Reading a nanobody interface on a GCN5-related N-acetyltransferase

The starting design is a nanobody that lays its CDR3 loop along a strand of its target, a GCN5-related N-acetyltransferase from Kangiellaceae, and rests against a neighboring helix. Every structure and binding outcome described here is computed rather than measured.

Target sequence: MISLRWRSWNGLSKKELYDLLQLRLAVFCVEQNCPYQDLDGLDKEAMHLLAYEDGKLVGYLRLFESLEHYHGLAAIGRVCTEGSARKKGLAREMMQLALSYSDEHFAKNIKISAQEYLEDFYSSLDFVTVTEPYLEDGIPHIGMIRQYEDNDA

Starting nanobody: QVQLVESGGGLVQPGGSLRLSCAASGFLVKDAFMTWVRQAPGKGPEWIADIDTRGKPTRDDSTKGRFTISRDNAKNTLYLQMTSLKPEDTALYYCTAIYRDRGNPLVYTLYRGPGTQVTVSS

A model of the two together, with the target as the first chain:
Amino acid sequence: MISLRWRSWNGLSKKELYDLLQLRLAVFCVEQNCPYQDLDGLDKEAMHLLAYEDGKLVGYLRLFESLEHYHGLAAIGRVCTEGSARKKGLAREMMQLALSYSDEHFAKNIKISAQEYLEDFYSSLDFVTVTEPYLEDGIPHIGMIRQYEDNDA
Amino acid sequence: QVQLVESGGGLVQPGGSLRLSCAASGFLVKDAFMTWVRQAPGKGPEWIADIDTRGKPTRDDSTKGRFTISRDNAKNTLYLQMTSLKPEDTALYYCTAIYRDRGNPLVYTLYRGPGTQVTVSS
């Protein structure tokens, strides 16, 4: 059983903040052997999704209602899972919840900058590639957009 | 008291059909994101299909036209209709649910059923 919790910046406890930053550091800096400034100043503007299993943070993402860099689109970033929780489908389930949250609360298109090797994963979530590959911190990325569908019409 | 119980698996010959059921209790399937996942021995989980709270299904391209997800809200049950089965479809099939906590709208629970075995063999 996994508990998934939404937190605004002001709603994060010190423990939750420490846990999510520790996970991001482990995945994006240590495992990828990629020294970069992970604390980019945007965390205060995000909703944070924290996935806990038995008191351990095993998954995380951040969700923006509007990201100026993406011309005001909603955005998802820092999608990561703890190594022992990988290949259990958690990343897909976290993304499903984030897409639902965005559809319910923001009702607009979502843009991501995805590592290129994950294109098939995000395509299965209705994201469509809209850029050529580019380097972000030395790692190949692609821009992808998911269209909001208003099913109330 | 949440429970997911899969059924309908078994041994079937190539080209056969099966209908898997996932009976839910403790929450309403109409209010949850419901997913079918399969896992073959020694492999990671493979997403098959899901259905959102609005009843909109999605499915993996590799099963397009062979597997159909549906739900019956009155029976609180999720279904996977499988046709033209192949040996590579052999796996443990289980359902998952993401549903909102009754007391806190910012908290969701991810629950995974124990699964039902599907074996496609001549």

Numbering is sequential along each chain, not by an antibody scheme. In CDR3, Leu106, Tyr108 and Leu110 form backbone hydrogen bonds with target Trp6, Leu4 and Ile2, respectively. The binder's Phe33, Trp47, Asp50 and Ile98 face the target helix bearing Arg92, Glu93, Gln96, Leu97 and Ser100, while its Lys56 pairs with target Glu149. Each variant mutates the nanobody and is compared with the best design so far, and mutations are carried forward only where stated.

What happens when Y108Q puts glutamine into CDR3?

Prediction: The modelled interaction gets much weaker. Binder Tyr108 bonds to the backbone of target Leu4 and lies against target Trp6 and Leu97, whereas the variant cannot be placed reliably. A smaller, polar side chain probably covers this hydrophobic patch poorly.

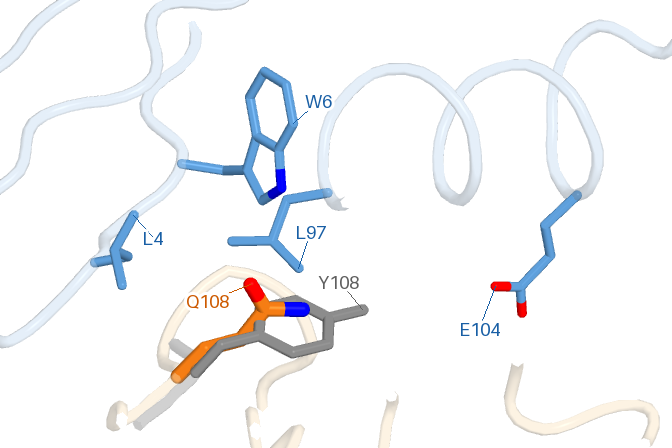
Y108Q is shown with the old side chain in gray, the new one in orange, and target Leu4, Trp6, Leu97 and Glu104 in blue. Each close-up shows one of several predicted models, with close polar atoms joined by dashes; the text goes by what most predictions agree on, which may be fewer bonds.

How does D50S, which removes a charge from CDR2, fare?

Prediction: It is predicted to be tolerated, with no real gain. Serine keeps the aspartate's hydrogen bond to target Gln96 but gives up the salt bridge to target Arg92, suggesting that this bridge adds little.

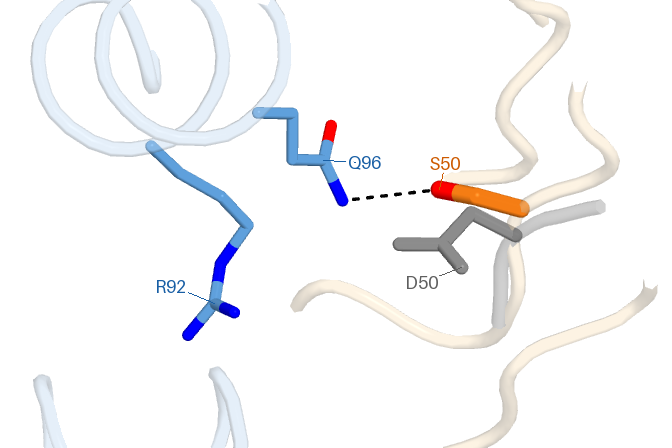
D50S is shown with target Arg92 and Gln96.

What does I98F do in CDR3?

Prediction: It brings a large predicted loss. Binder Ile98 sits against Glu93 and Leu97 of the target helix, and with phenylalanine no dependable binding arrangement emerges. The ring may be too bulky for the space.

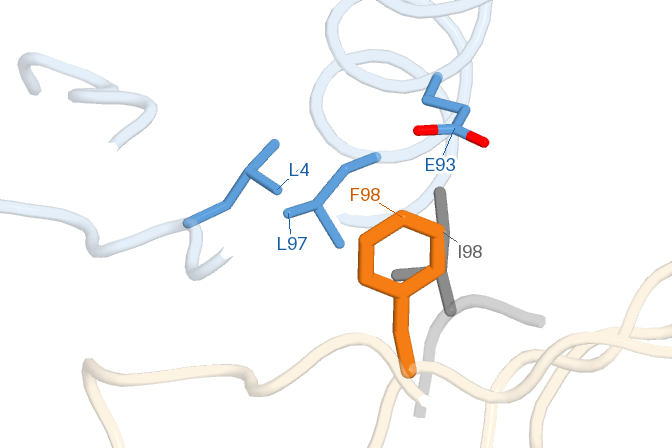
I98F appears beside target Leu4, Glu93 and Leu97.

What follows from T109Y, also in CDR3?

Prediction: The mutation is computed to be favorable. Threonine touches only target Met1, while tyrosine reaches target Ser3 as well, plausibly because its ring spans more of the strand. T109Y is carried forward.

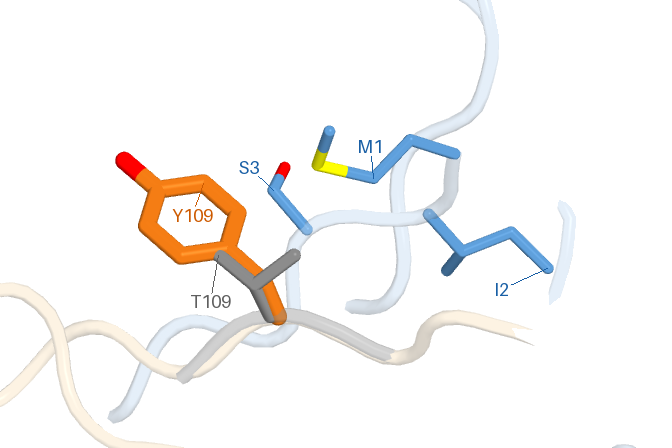
T109Y is drawn with target Met1, Ile2 and Ser3.

How does L110F, one position along, compare?

Prediction: It is predicted to weaken binding. Like leucine, phenylalanine bonds to the backbone of target Ile2 and contacts target Ile2 and Glu93, so its own contacts do not explain the result. Elsewhere, binder Lys56 gains a hydrogen bond to target Asn151, but binder Pro45 loses its packing with target Lys88 and binder Arg112 its hydrogen bond to that residue. The nanobody may have shifted slightly.

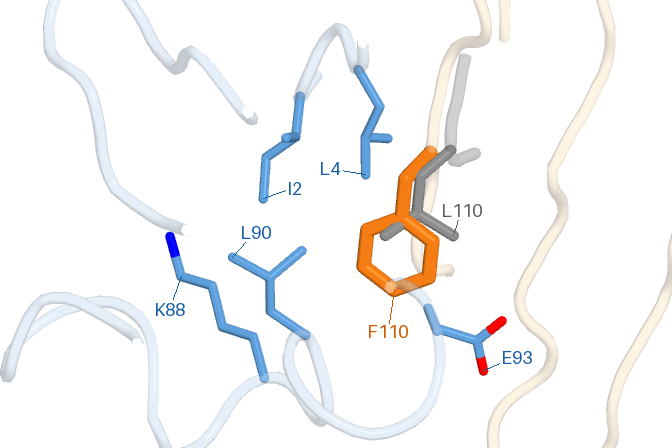
L110F is shown among target Ile2, Leu4, Lys88, Leu90 and Glu93.

What if Y108I places a branched hydrophobic side chain in CDR3?

Prediction: This is predicted to be highly damaging. Tyrosine rests on target Trp6 and Leu97, but the isoleucine variant has no trustworthy placement from which to read contacts. Hydrophobicity alone appears insufficient here.

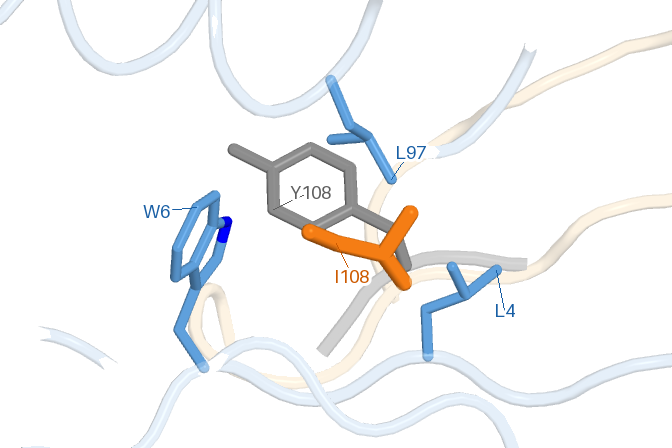
Y108I appears with target Leu4, Trp6 and Leu97.

What is the effect of R54H in CDR2?

Prediction: Modelled binding is essentially unchanged. Arginine only grazes target Asp103 and Asn151, and histidine makes no lasting contact, so little seems to be at stake in this design.

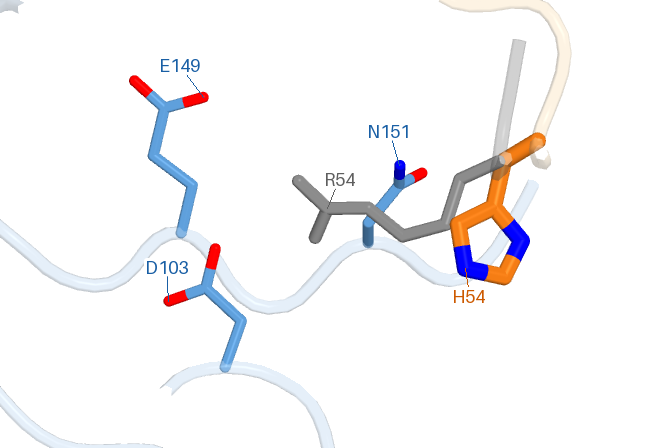
R54H is drawn near target Asp103, Glu149 and Asn151.

How does the interface respond to L106K in CDR3?

Prediction: The mutation is computed to be unfavorable. The backbone hydrogen bond with target Trp6 survives, but leucine's packing against that residue is lost. Flexible, charged lysine is probably a poorer partner for this tryptophan.

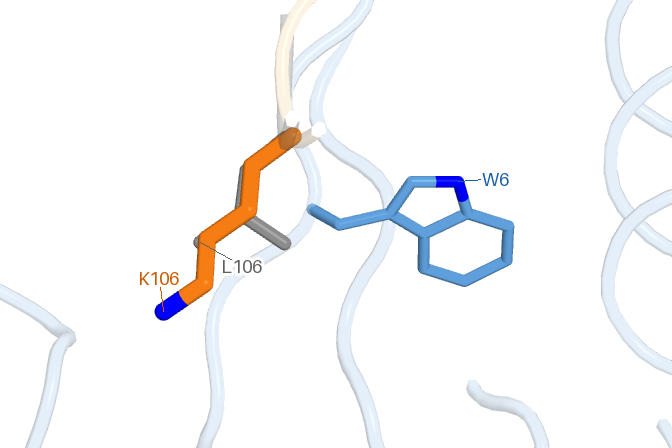
L106K is shown beside target Trp6.

What comes of Y109I in CDR3?

Prediction: The result is a large predicted loss. Isoleucine touches target Met1 and Ser3 just as tyrosine does, so the contacts leave the drop unexplained. Isoleucine and the original threonine both branch close to the backbone, and a broad ring may fit this surface better than either.

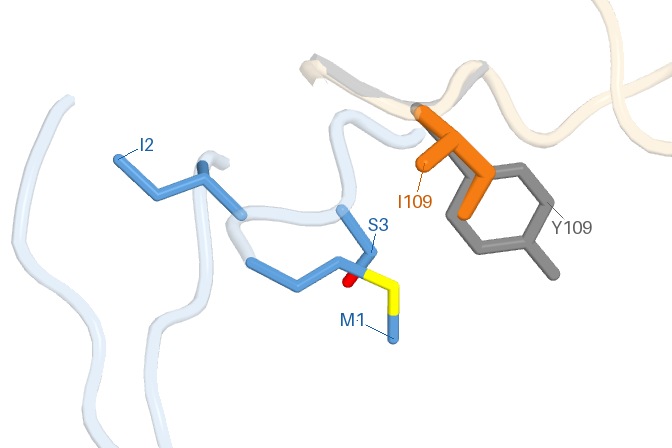
Y109I appears with target Met1, Ile2 and Ser3.

What happens when R102P introduces proline into CDR3?

Prediction: The change is computed to be neutral. Neither residue holds a contact with the target, and the loop apparently accommodates proline's restricted backbone.

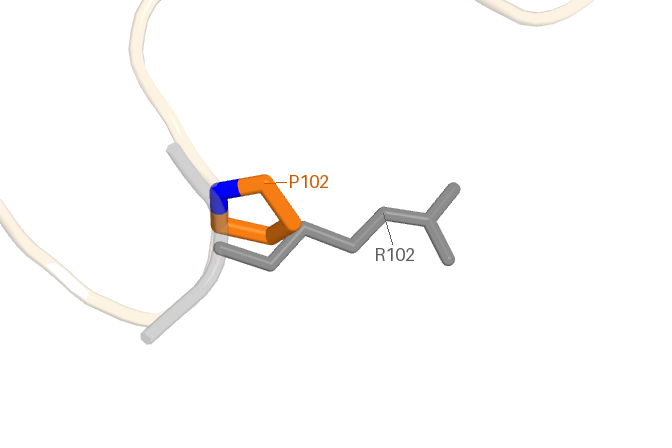
R102P is shown with no target residue close enough to draw.

How does Y108E, an acidic substitution in CDR3, fare?

Prediction: It is predicted to weaken binding greatly. Where tyrosine bonds to target Leu4 and covers target Trp6 and Leu97, glutamate leaves the complex without a reliable model. Burying a charge against these nonpolar residues is likely to be costly.

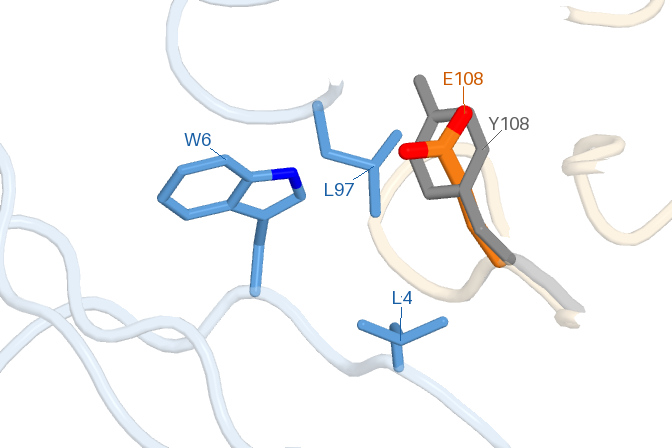
Y108E is drawn with target Leu4, Trp6 and Leu97.

What does L110H do in CDR3?

Prediction: It is predicted to be tolerated, without improvement. Histidine keeps the backbone bond to target Ile2 and trades leucine's packing against target Ile2 and Glu93 for a hydrogen bond to that glutamate. Elsewhere, binder Phe33 gains contact with target Leu97 and Ser100, and binder Lys56 pairs with target Asp126. Binder Tyr108 loses contact with target Trp6, and binder Arg112 its hydrogen bond to target Lys88. These changes may roughly cancel.

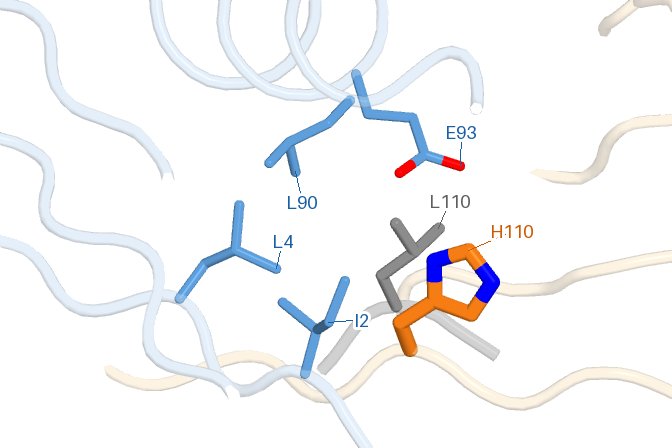
L110H is shown among target Ile2, Leu4, Leu90 and Glu93.

What if F33I replaces the ring in CDR1?

Prediction: The modelled interaction gets much stronger. In the best design so far, phenylalanine rests only on target Gln96, whereas isoleucine meets target Gln96, Leu97 and Ser100. Binder Thr35 also gains a hydrogen bond to target Gln96. The smaller side chain probably lets the helix settle closer, outweighing two new like-charge approaches: binder Asp52 near target Asp103, and binder Lys56 near target Arg146. F33I is carried forward.

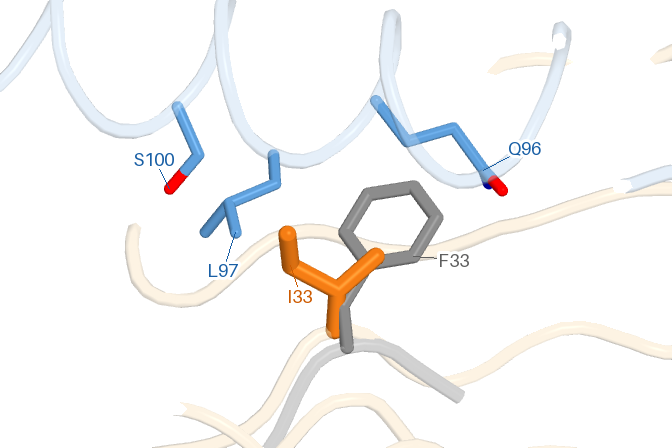
F33I appears with target Gln96, Leu97 and Ser100.

How do K56R and P57I fare together in CDR2?

Prediction: The pair is predicted to be advantageous. Arginine retains lysine's packing and salt bridge with target Glu149 and stays near the like-charged target Arg146. It adds salt bridges to target Asp103 and Asp126 and a hydrogen bond to the backbone of target Gln147. Position 57 makes no persistent contact before or after. Meanwhile, binder Trp47 gains contact with target Ser124, and binder Arg54 loses a salt bridge to target Asp103. Arginine's broad charged group plausibly suits this acidic cluster, but neither mutation is tested alone. Both are carried forward.

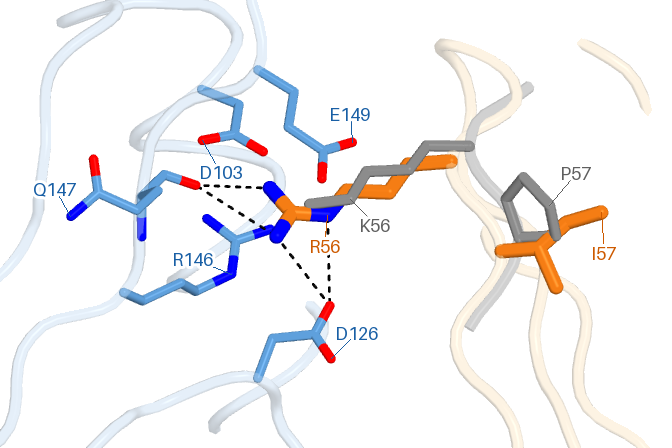
K56R and P57I are shown with target Asp103, Asp126, Arg146, Gln147 and Glu149.

What results from combining R54T in CDR2 with Y108L in CDR3?

Prediction: The combination gives a predicted loss. Binder Arg54 by now lies against target Tyr148 and hydrogen bonds to it and to the backbone of target Glu149, while threonine merely brushes target Asn151. Leucine at 108 keeps the backbone bond to target Leu4 and the contact with target Leu97, but no longer reaches target Trp6. Either mutation could contribute.

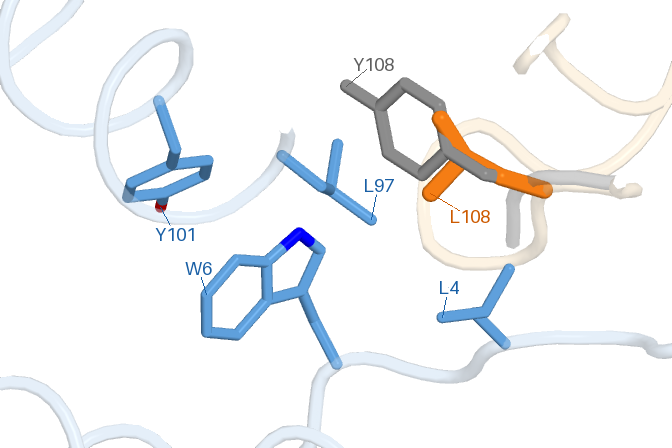
Y108L is drawn with target Leu4, Trp6, Leu97 and Tyr101.

What if R54T is paired with Y99W in CDR3?

Prediction: Computed binding stays about level. Threonine again gives up arginine's contacts with target Tyr148 and Glu149 and only skims target Asn151. Tryptophan reaches target Met1, where tyrosine had no stable contact. This points toward Y108L as the cause of the previous loss, although Y99W could be offsetting a cost of R54T.

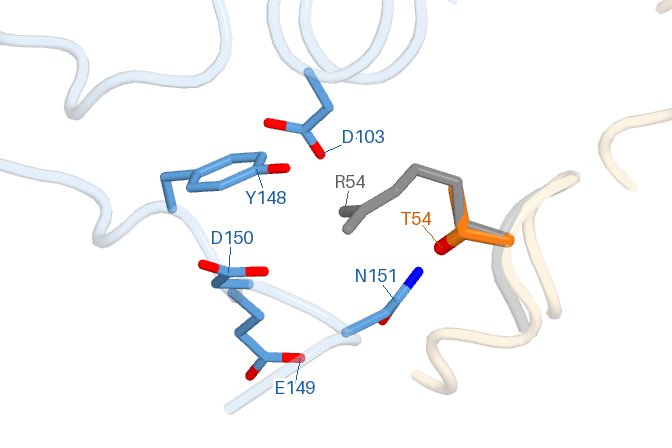
R54T appears near target Asp103, Tyr148, Glu149, Asp150 and Asn151.

The best design overall carries F33I, K56R, P57I and T109Y. Its interface is modelled with confidence, and it shows a large predicted gain over the start.

Final nanobody: QVQLVESGGGLVQPGGSLRLSCAASGFLVKDAIMTWVRQAPGKGPEWIADIDTRGRITRDDSTKGRFTISRDNAKNTLYLQMTSLKPEDTALYYCTAIYRDRGNPLVYYLYRGPGTQVTVSS

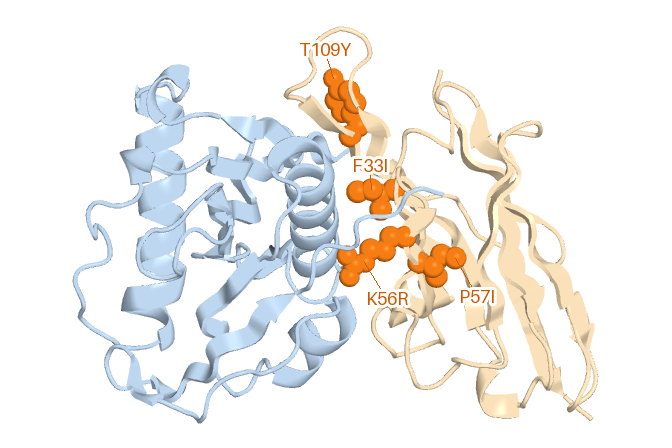
The whole complex is shown with the target in pale blue, the binder in pale orange, and the side chains that differ from the start as orange spheres.

Against this target, the predictions favor a CDR3 that pairs backbone to backbone with the N-terminal strand and covers its side chains. That means leucine at binder position 106 against target Trp6, tyrosine at 108 over target Trp6 and Leu97, tyrosine at 109 across target Met1 and Ser3, and leucine or histidine at 110. Along the target helix they favor compact, branched isoleucines at binder positions 33 and 98. In CDR2 they favor Arg56, tested only alongside Ile57, reaching target Asp103, Asp126 and Glu149.

The binder substitutions predicted to be worth avoiding are phenylalanine at 33, 98 or 110, lysine at 106, and non-aromatic replacements for the tyrosines at 108 and 109. Positions 50, 54 and 102 appear more forgiving, at least for the side chains and designs in which they were tried.